Designing a minibinder against the disulfide bond formation protein DsbA

The binder covers a mostly helical patch of DsbA, where acidic side chains flank exposed hydrophobic ones and a short loop. It is an 83-residue minibinder that meets this surface with its second and third helices.

Target sequence: MSDSTTAPASPVVVEAWFDLQCPDCFQALDDVRALREKYGDRLDVQLRHFPLAKHKHAYAAAQAAEEAFEQGKGWAYAEALLARTAELGERGEPVLMEVASELGLDAEEFDTALIDGRHLLTVDADEAEGKAIKVTGTPTYVVDGVRLDGGQSQDGLRGRIEEIADRLLAG

Starting binder: SSLSKKERKKLKRMLRTPKGRRARKRKLEKQMAELKVLMVELRAAIAALRAAGDLGPRYQRYRSQLQRDVKRYARVRAEYQAI

Predicted complex (target, then binder):
């Protein structure tokens, strides 16, 4: 019995504080993809909701993404929606359903989830935590408790994330 | 909004000052907190009825009330964020 299971090392968690109507968050997807490519399963990018008040449909979009996560296609949904931020801003909730349909999500359950508010509290809890840790814009990343934002510029932001991740993985 | 003409005028006056804005925010926070409690209770009640296979008039009434409370919550939240 010398080799009982050792729990696998936990991945480095990168919290991506996004607004799903934010064009800058669409641009940030390049960094998300690069981080996933470099670290594989040693790094986990987690979507955290920070819907900005100026974006009329961001609150509904966050709830829709949570339903997509429930159905196993959360990041695919979030990324597809971010590719259409101008359209979402102009057309609103129909875009949320179109993306769900394009990804083959359960349309009846998705529509019900947008109506019955099942994800409201999750999105509100994210927003409250984001405010408590001084998230003021999107995209913002949190890695090992360090808040990194590139609201003015994203140059070097991925490099800073990688520096922290490499340190944690070495230790 | 379903505010009366008198209510809209009073709200407009209140929002002209920082003290009035803070008072309105506090009222909206209370409304949101109350709605959160009601929605949690309604979701639990709906889930229990569904698990028991009781999908009759009480189940339908609870679902309808939940939809109304969710819509009211969204409106209150939007006003709160605008202040």
């Amino acid at each position: 019995m010398s080799d009982s299971t050792t729990a696998p090392a936990s991945p480095v968690v990168v919290e991506a504080w996004f607004d799903l109507q934010c064009p800058d968050c669409f641009q940030a997807l390049d960094d998300v993809r690069a981080l996933r490519e470099k670290y594989g399963d040693r790094l986990d990018v987690q979507l955290r909701h920070f819907p900005l008040a100026k974006h009329k449909h961001a609150y509904a979009a966050a709830q829709a993404a949570e339903e997509a996560f429930e159905q196993g296609k959360g990041w695919a949904y979030a990324e597809a929606l971010l590719a259409r931020t101008a359209e979402l801003g102009e057309r609103g909730e129909p875009v949320l359903m179109e993306v769900a349909s394009e990804l083959g999500l359960d349309a009846e359950e998705f529509d019900t989830a947008l109506i019955d508010g099942r994800h409201l509290l999750t999105v509100d809890a994210d927003e409250a935590e984001g405010k408590a840790i001084k998230v003021t814009g999107t995209p913002t990343y949190v890695v090992d408790g360090v808040r990194l934002d590139g609201g003015q510029s994203q140059d070097g932001l991925r490099g800073r994330i990688e520096e922290i991740a490499d340190r944690l993985l070495a230790g | 909004s379903s505010l009366s003409k008198k209510e809209r005028k009073k709200l407009k006056r209140m929002l002209r000052t920082p003290k009035g804005r803070r008072a309105r925010k506090r009222k909206l926070e209370k409304q949101m907190a109350e709605l959160k409690v009601l929605m949690v209770e309604l979701r639990a009640a709906i889930a229990a009825l569904r698990a028991a296979g009781d999908l009759g008039p009480r189940y339908q009434r609870y679902r309808s009330q939940l939809q109304r409370d969710v819509k009211r919550y969204a409106r209150v939240r939007a006003e709160y964020q605008a202040i």

All structures and outcomes here are computed predictions of the interface, with nothing measured. Mutations are always in the binder, and each candidate is built on, and compared with, the best design so far.

At the start, the binder's Met39 and Tyr73 rest on the target's Leu120, while its Lys36 and Arg77 form salt bridges to the target's Asp124. Binder Arg43, Leu66, Gln67 and Val70 cover the target stretch from Ile115 to Gly117.

The first candidate is Tyr73→Trp, and predicted affinity is much lower. This helix 3 tyrosine lies against the target's Leu120 and hydrogen-bonds to its Asp124. With tryptophan there is no reliable binding arrangement, so the larger ring may be hard to accommodate in this design.

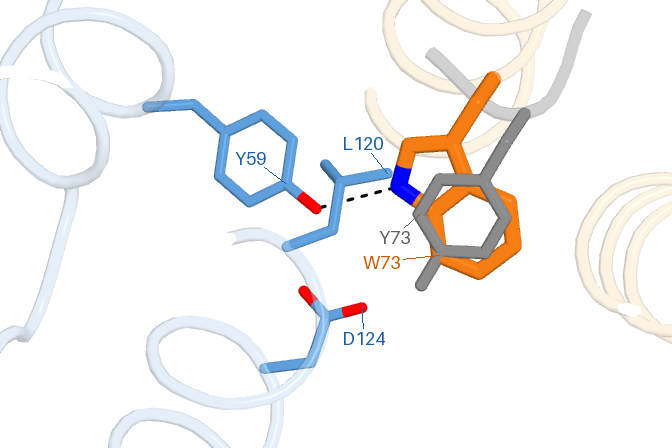
Tyr73→Trp, with the old side chain gray, the new one orange, and target Tyr59, Leu120 and Asp124 blue. Here and below, any dashes link polar atoms that lie close in one sampled model; the text counts only contacts that most of the models share.

Leu66→Lys, also on helix 3, is predicted to weaken binding sharply. Leucine leans on the target's Asp116. Lysine looks like a natural partner for that acid, but the model cannot place this binder with confidence, leaving no contacts to explain why.

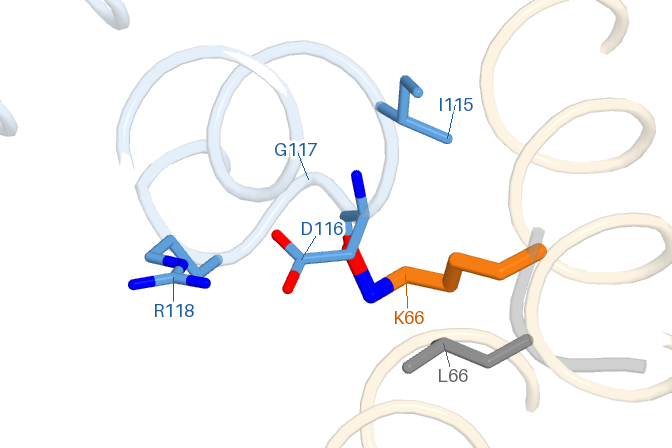
Leu66→Lys beside target Ile115, Asp116, Gly117 and Arg118.

Arg43→Gln/Ala74→Met is predicted to strengthen binding greatly. On helix 2, glutamine keeps arginine's hydrogen bond to the target's Gly117 backbone. On helix 3, methionine reaches the target's Tyr59, where alanine had no steady contact. Binder Arg50 and Arg63 gain salt bridges to target Glu109 and Asp116, respectively, though Arg50 also nears the like-charged target Arg118. Binder Val70 leaves Asp116, and Arg77 loses its bridge to Asp124. Added hydrophobic contact and less positive charge near Arg118 could both help, but their shares are unknown. Both mutations carry forward.

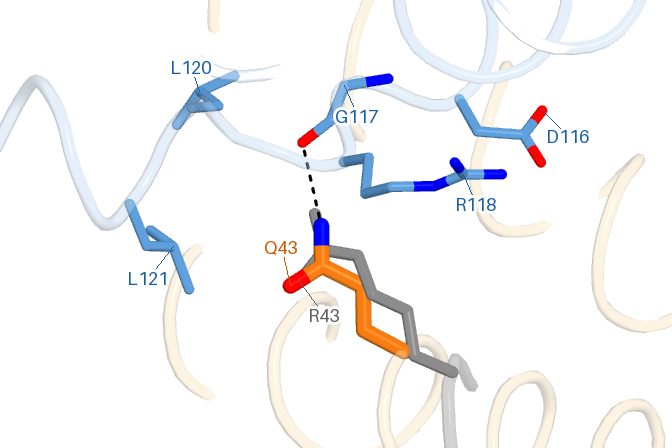
Arg43→Gln near target Asp116, Gly117, Arg118, Leu120 and Leu121.

With Arg63→Glu/Leu66→Ile, predicted affinity is lower. Isoleucine touches the target's Asp116 as leucine did, but the helix 3 salt bridge from position 63 becomes an encounter between two negative charges, the likelier culprit. Binder Gln67 also loses a hydrogen bond to that aspartate.

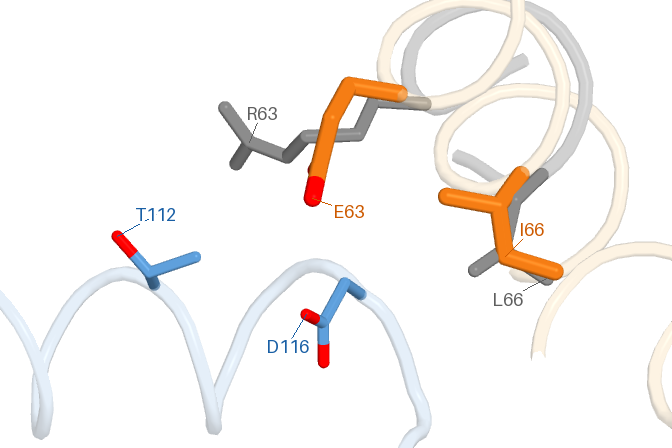
Arg63→Glu/Leu66→Ile with target Thr112 and Asp116.

Gln43→Pro/Met74→Ala brings a large drop in predicted affinity. The hydrogen-bonding amide and the side chain covering the target's Tyr59 both go, and no dependable complex emerges. Proline may also distort helix 2, so the loss cannot be assigned to methionine alone.

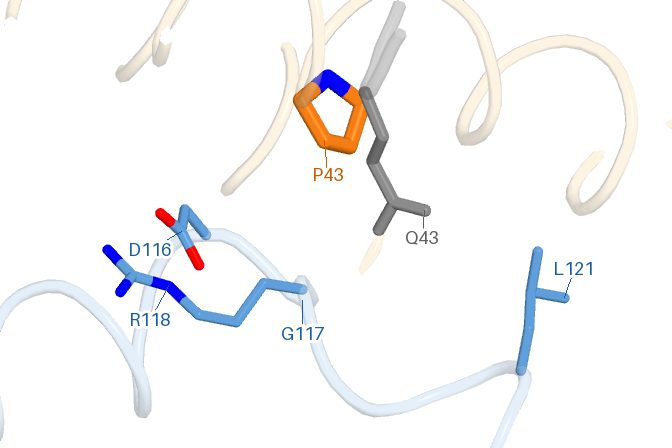
Gln43→Pro near target Asp116, Gly117, Arg118 and Leu121.

Arg63→His/Tyr73→Met is predicted to weaken binding severely. Histidine is shorter than arginine and mostly neutral, a poor substitute opposite the target's Asp116, and methionine lacks the ring and hydroxyl that meet its Leu120 and Asp124. The binder's placement becomes uncertain, and either mutation could be responsible.

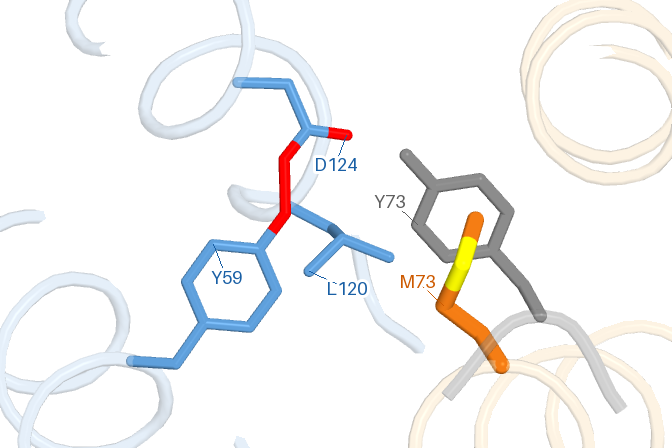
Tyr73→Met with target Tyr59, Leu120 and Asp124.

For Arg63→Asp/Tyr73→Leu, predicted affinity is far lower. The binder sits differently, and neither new residue keeps a steady contact. Aspartate would repel the target's Asp116 and leucine cannot hydrogen-bond to its Asp124, which plausibly removes two anchors at once.

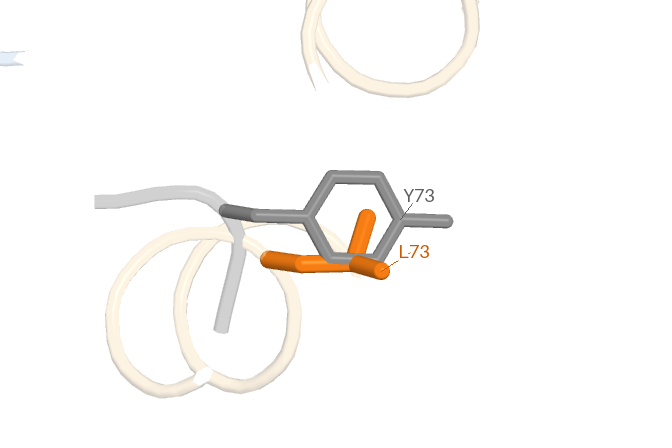
Tyr73→Leu, with the previous binder overlaid on this candidate's pose and no target residue near enough to draw.

Tyr73→Trp, now alongside Gln43 and Met74, is predicted to strengthen binding. Tryptophan gives up the hydrogen bond to the target's Asp124 but still lies against it and Leu120, and it makes a new hydrogen bond to the target's Tyr59. Binder Met39 and Val70 gain contact with target Leu121 and Leu120, respectively. The same mutation fared badly in the starting design, so the intervening pair presumably seats the binder in a way that suits the larger ring. Trp73 is kept.

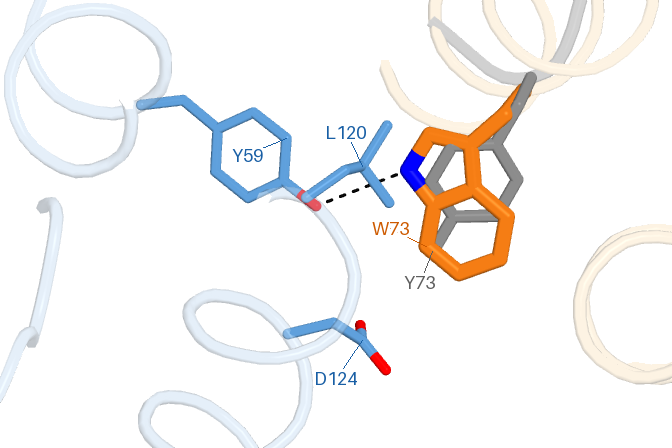
Tyr73→Trp among target Tyr59, Leu120 and Asp124.

Predicted affinity is lower for Arg63→Phe/Leu66→Tyr. Tyrosine trades leucine's contact for a hydrogen bond to the target's Gly117 backbone and a touch on its Leu121, but phenylalanine only grazes the target's Asp116. Binder Gln43 loses its bond to Gly117, and Gln67 leaves the target's Ile115. Those losses and the missing salt bridge seem to outweigh the gains.

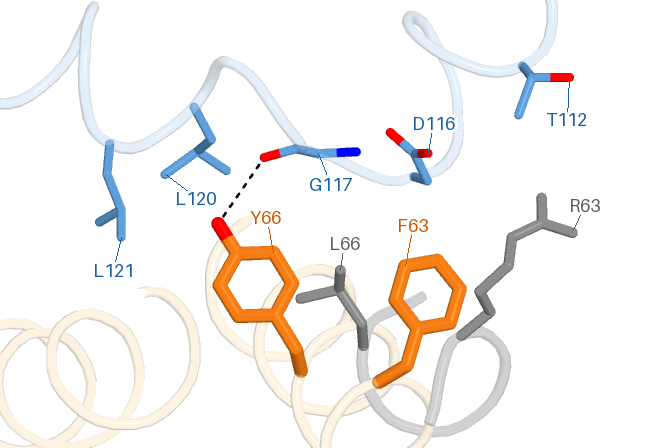
Arg63→Phe/Leu66→Tyr with target Thr112, Asp116, Gly117, Leu120 and Leu121.

With Lys36→Arg/Leu66→Lys, predicted affinity is higher. Arginine keeps the helix 2 salt bridge to the target's Asp124. Lysine replaces a nonpolar contact with hydrogen bonds to the backbone of target Asp116 and Gly117, whose carbonyls should suit its amino group, and binder Gln43 switches to the target's Arg118 backbone. Lys66 alone did poorly in the starting design, so context again seems to matter, though neither mutation is isolated here. Both join the best design so far.

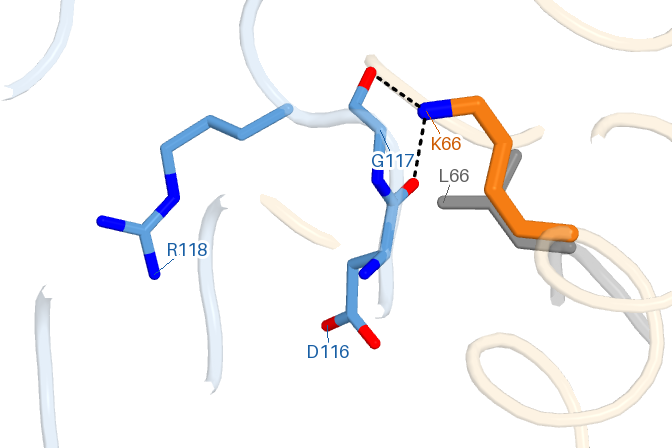
Leu66→Lys beside target Asp116, Gly117 and Arg118.

Arg36→Lys/Arg50→Pro is predicted to weaken binding greatly. Lysine still pairs with the target's Asp124, but proline gives up arginine's bridges to target Glu70 and Glu109 and may bend helix 2. Binder Met39, Gln43 and Arg63 also lose contacts, while Val70 gains one with the target's Gly117. Proline is the stronger suspect, although lysine may contribute.

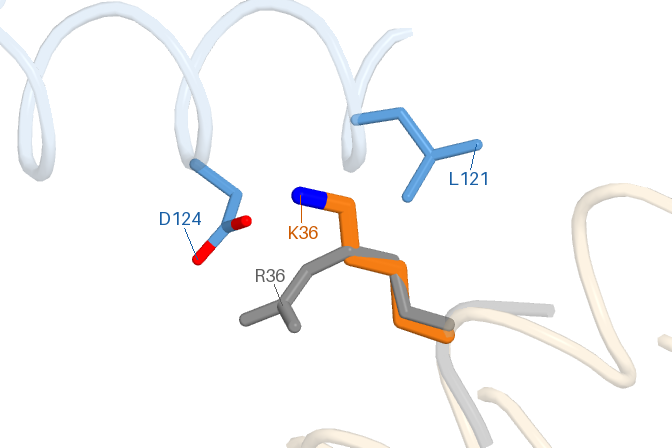
Arg36→Lys with target Leu121 and Asp124.

Gln67→Tyr/Trp73→Lys leaves predicted affinity much lower. Glutamine touches the target's Ile115 and hydrogen-bonds to its Asp116, while tryptophan spans its Tyr59, Leu120 and Asp124. The candidate has no convincing docked position. A thin, charged lysine probably cannot replace the broad ring, and tyrosine may crowd its own site.

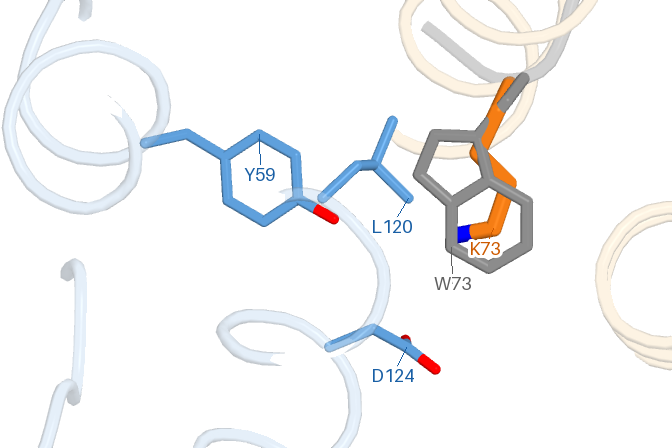
Trp73→Lys, overlaid on the earlier design's pose, with target Tyr59, Leu120 and Asp124.

Arg63→Leu on its own is predicted to weaken binding substantially. Leucine scarcely reaches the target's Asp116, so the salt bridge goes, along with the hydrogen bonds from binder Lys66 to target Gly117 and from Gln67 to Asp116. This isolates position 63 and suggests that arginine steadies a small polar network, consistent with the decline in every paired replacement there.

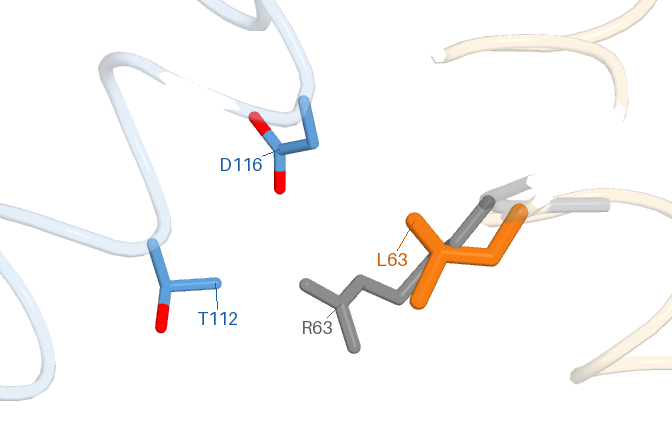
Arg63→Leu facing target Thr112 and Asp116.

Predicted affinity falls steeply with Arg63→Ile/Lys66→Arg. Isoleucine makes no lasting contact. Arg66 takes over a salt bridge to the target's Asp116 and still bonds to its backbone, but no longer to Gly117. Binder Arg50 loses target Glu109, and Gln67 loses its hydrogen bond. Supplying the bridge from a turn farther along the helix apparently does not compensate.

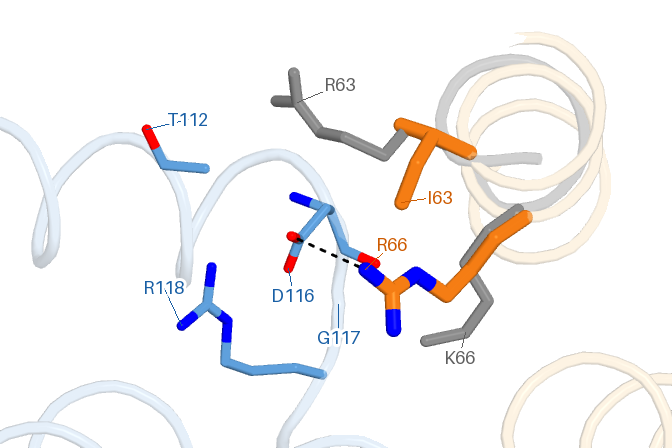
Arg63→Ile/Lys66→Arg with target Thr112, Asp116, Gly117 and Arg118.

Gln81→Leu leaves predicted affinity about the same. Both side chains touch the target's Ala53 from the end of helix 3, so this peripheral site seems indifferent to the change in polarity. Glutamine stays.

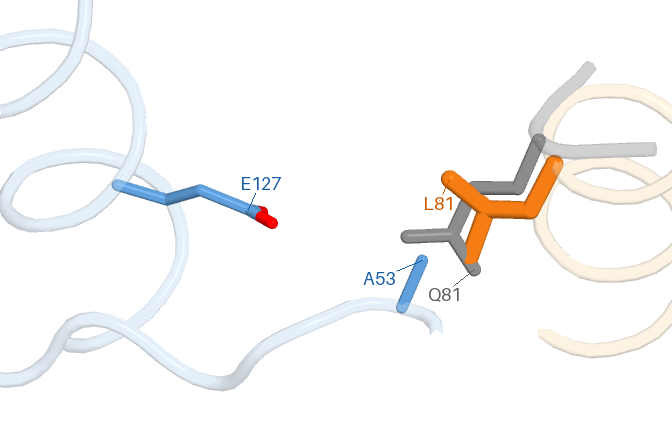
Gln81→Leu near target Ala53 and Glu127.

Arg36→Asn is predicted to weaken binding a great deal. The short, neutral amide still hydrogen-bonds to the target's Asp124 but cannot form a salt bridge. Bonds from binder Lys66 to target Gly117 and from Trp73 to target Tyr59 also vanish, suggesting that a long cation here helps position the whole binder.

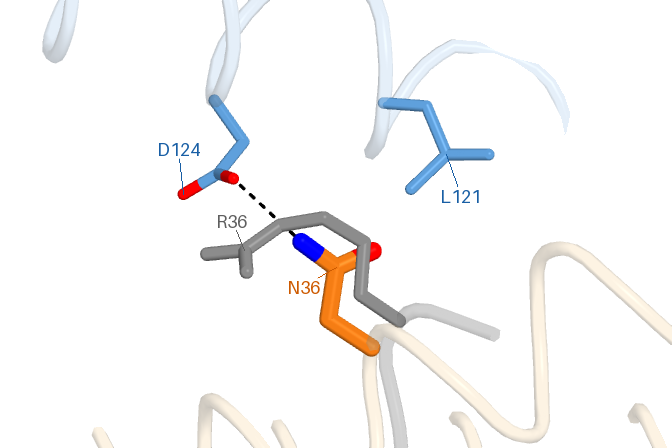
Arg36→Asn with target Leu121 and Asp124.

With Val70→Ala, predicted affinity is lower. Valine sits against the target's Leu120, whereas alanine only brushes it, Asp116 and Gly117, probably leaving a gap in the middle of the interface. Binder Gln67 leans onto Asp116, but Gln43 and Arg63 each lose a contact.

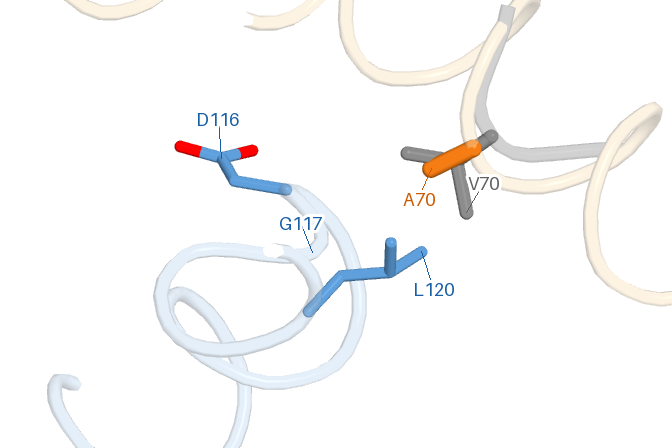
Val70→Ala with target Asp116, Gly117 and Leu120.

The best design overall carries Lys36→Arg/Arg43→Gln/Leu66→Lys/Tyr73→Trp/Ala74→Met. Its predicted affinity is far higher than that of the start, and its interface is modelled with confidence.

Final binder: SSLSKKERKKLKRMLRTPKGRRARKRKLEKQMAELRVLMVELQAAIAALRAAGDLGPRYQRYRSQKQRDVKRWMRVRAEYQAI

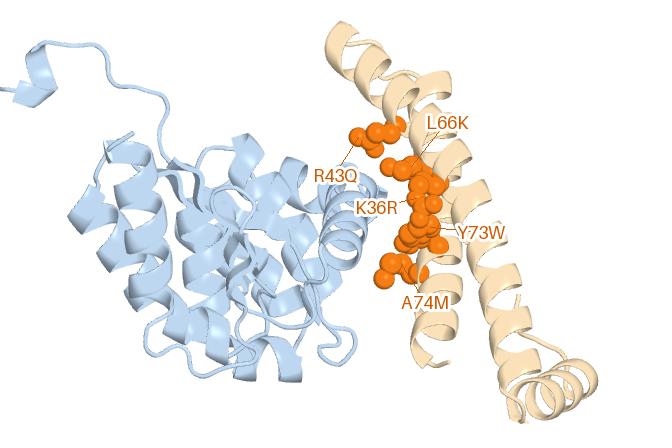
The final complex, with the target pale blue, the binder pale orange and side chains that differ from the start as orange spheres.

For this target, the predictions favor a hydrophobic center ringed by long, positive side chains. Binder Met39, Val40, Val70 and Trp73 cover the target's Leu120 and Leu121, and Trp73 and Met74 engage its Tyr59. Around them, binder Arg63 pairs with target Asp116, Arg36 with Asp124, Arg50 with Glu70 and Glu109, and Arg77 with Glu127. Single mutations support Arg36, Arg63, Val70 and Trp73 most directly. Hydrogen-bond donors at binder positions 43, 66 and 67 suit the target's Asp116 to Arg118 stretch, while position 81 accepts glutamine or leucine.

The predictions disfavor neutral or acidic residues at binder position 63, a short neutral one at 36 and a smaller one at 70. Candidates with proline in helix 2 or no aromatic ring at 73 also fare badly, though always with a second mutation present. Trp73 and Lys66 appear in improved designs only once Gln43 and Met74 are in place, so a mutation rejected early can be worth retesting after the interface changes.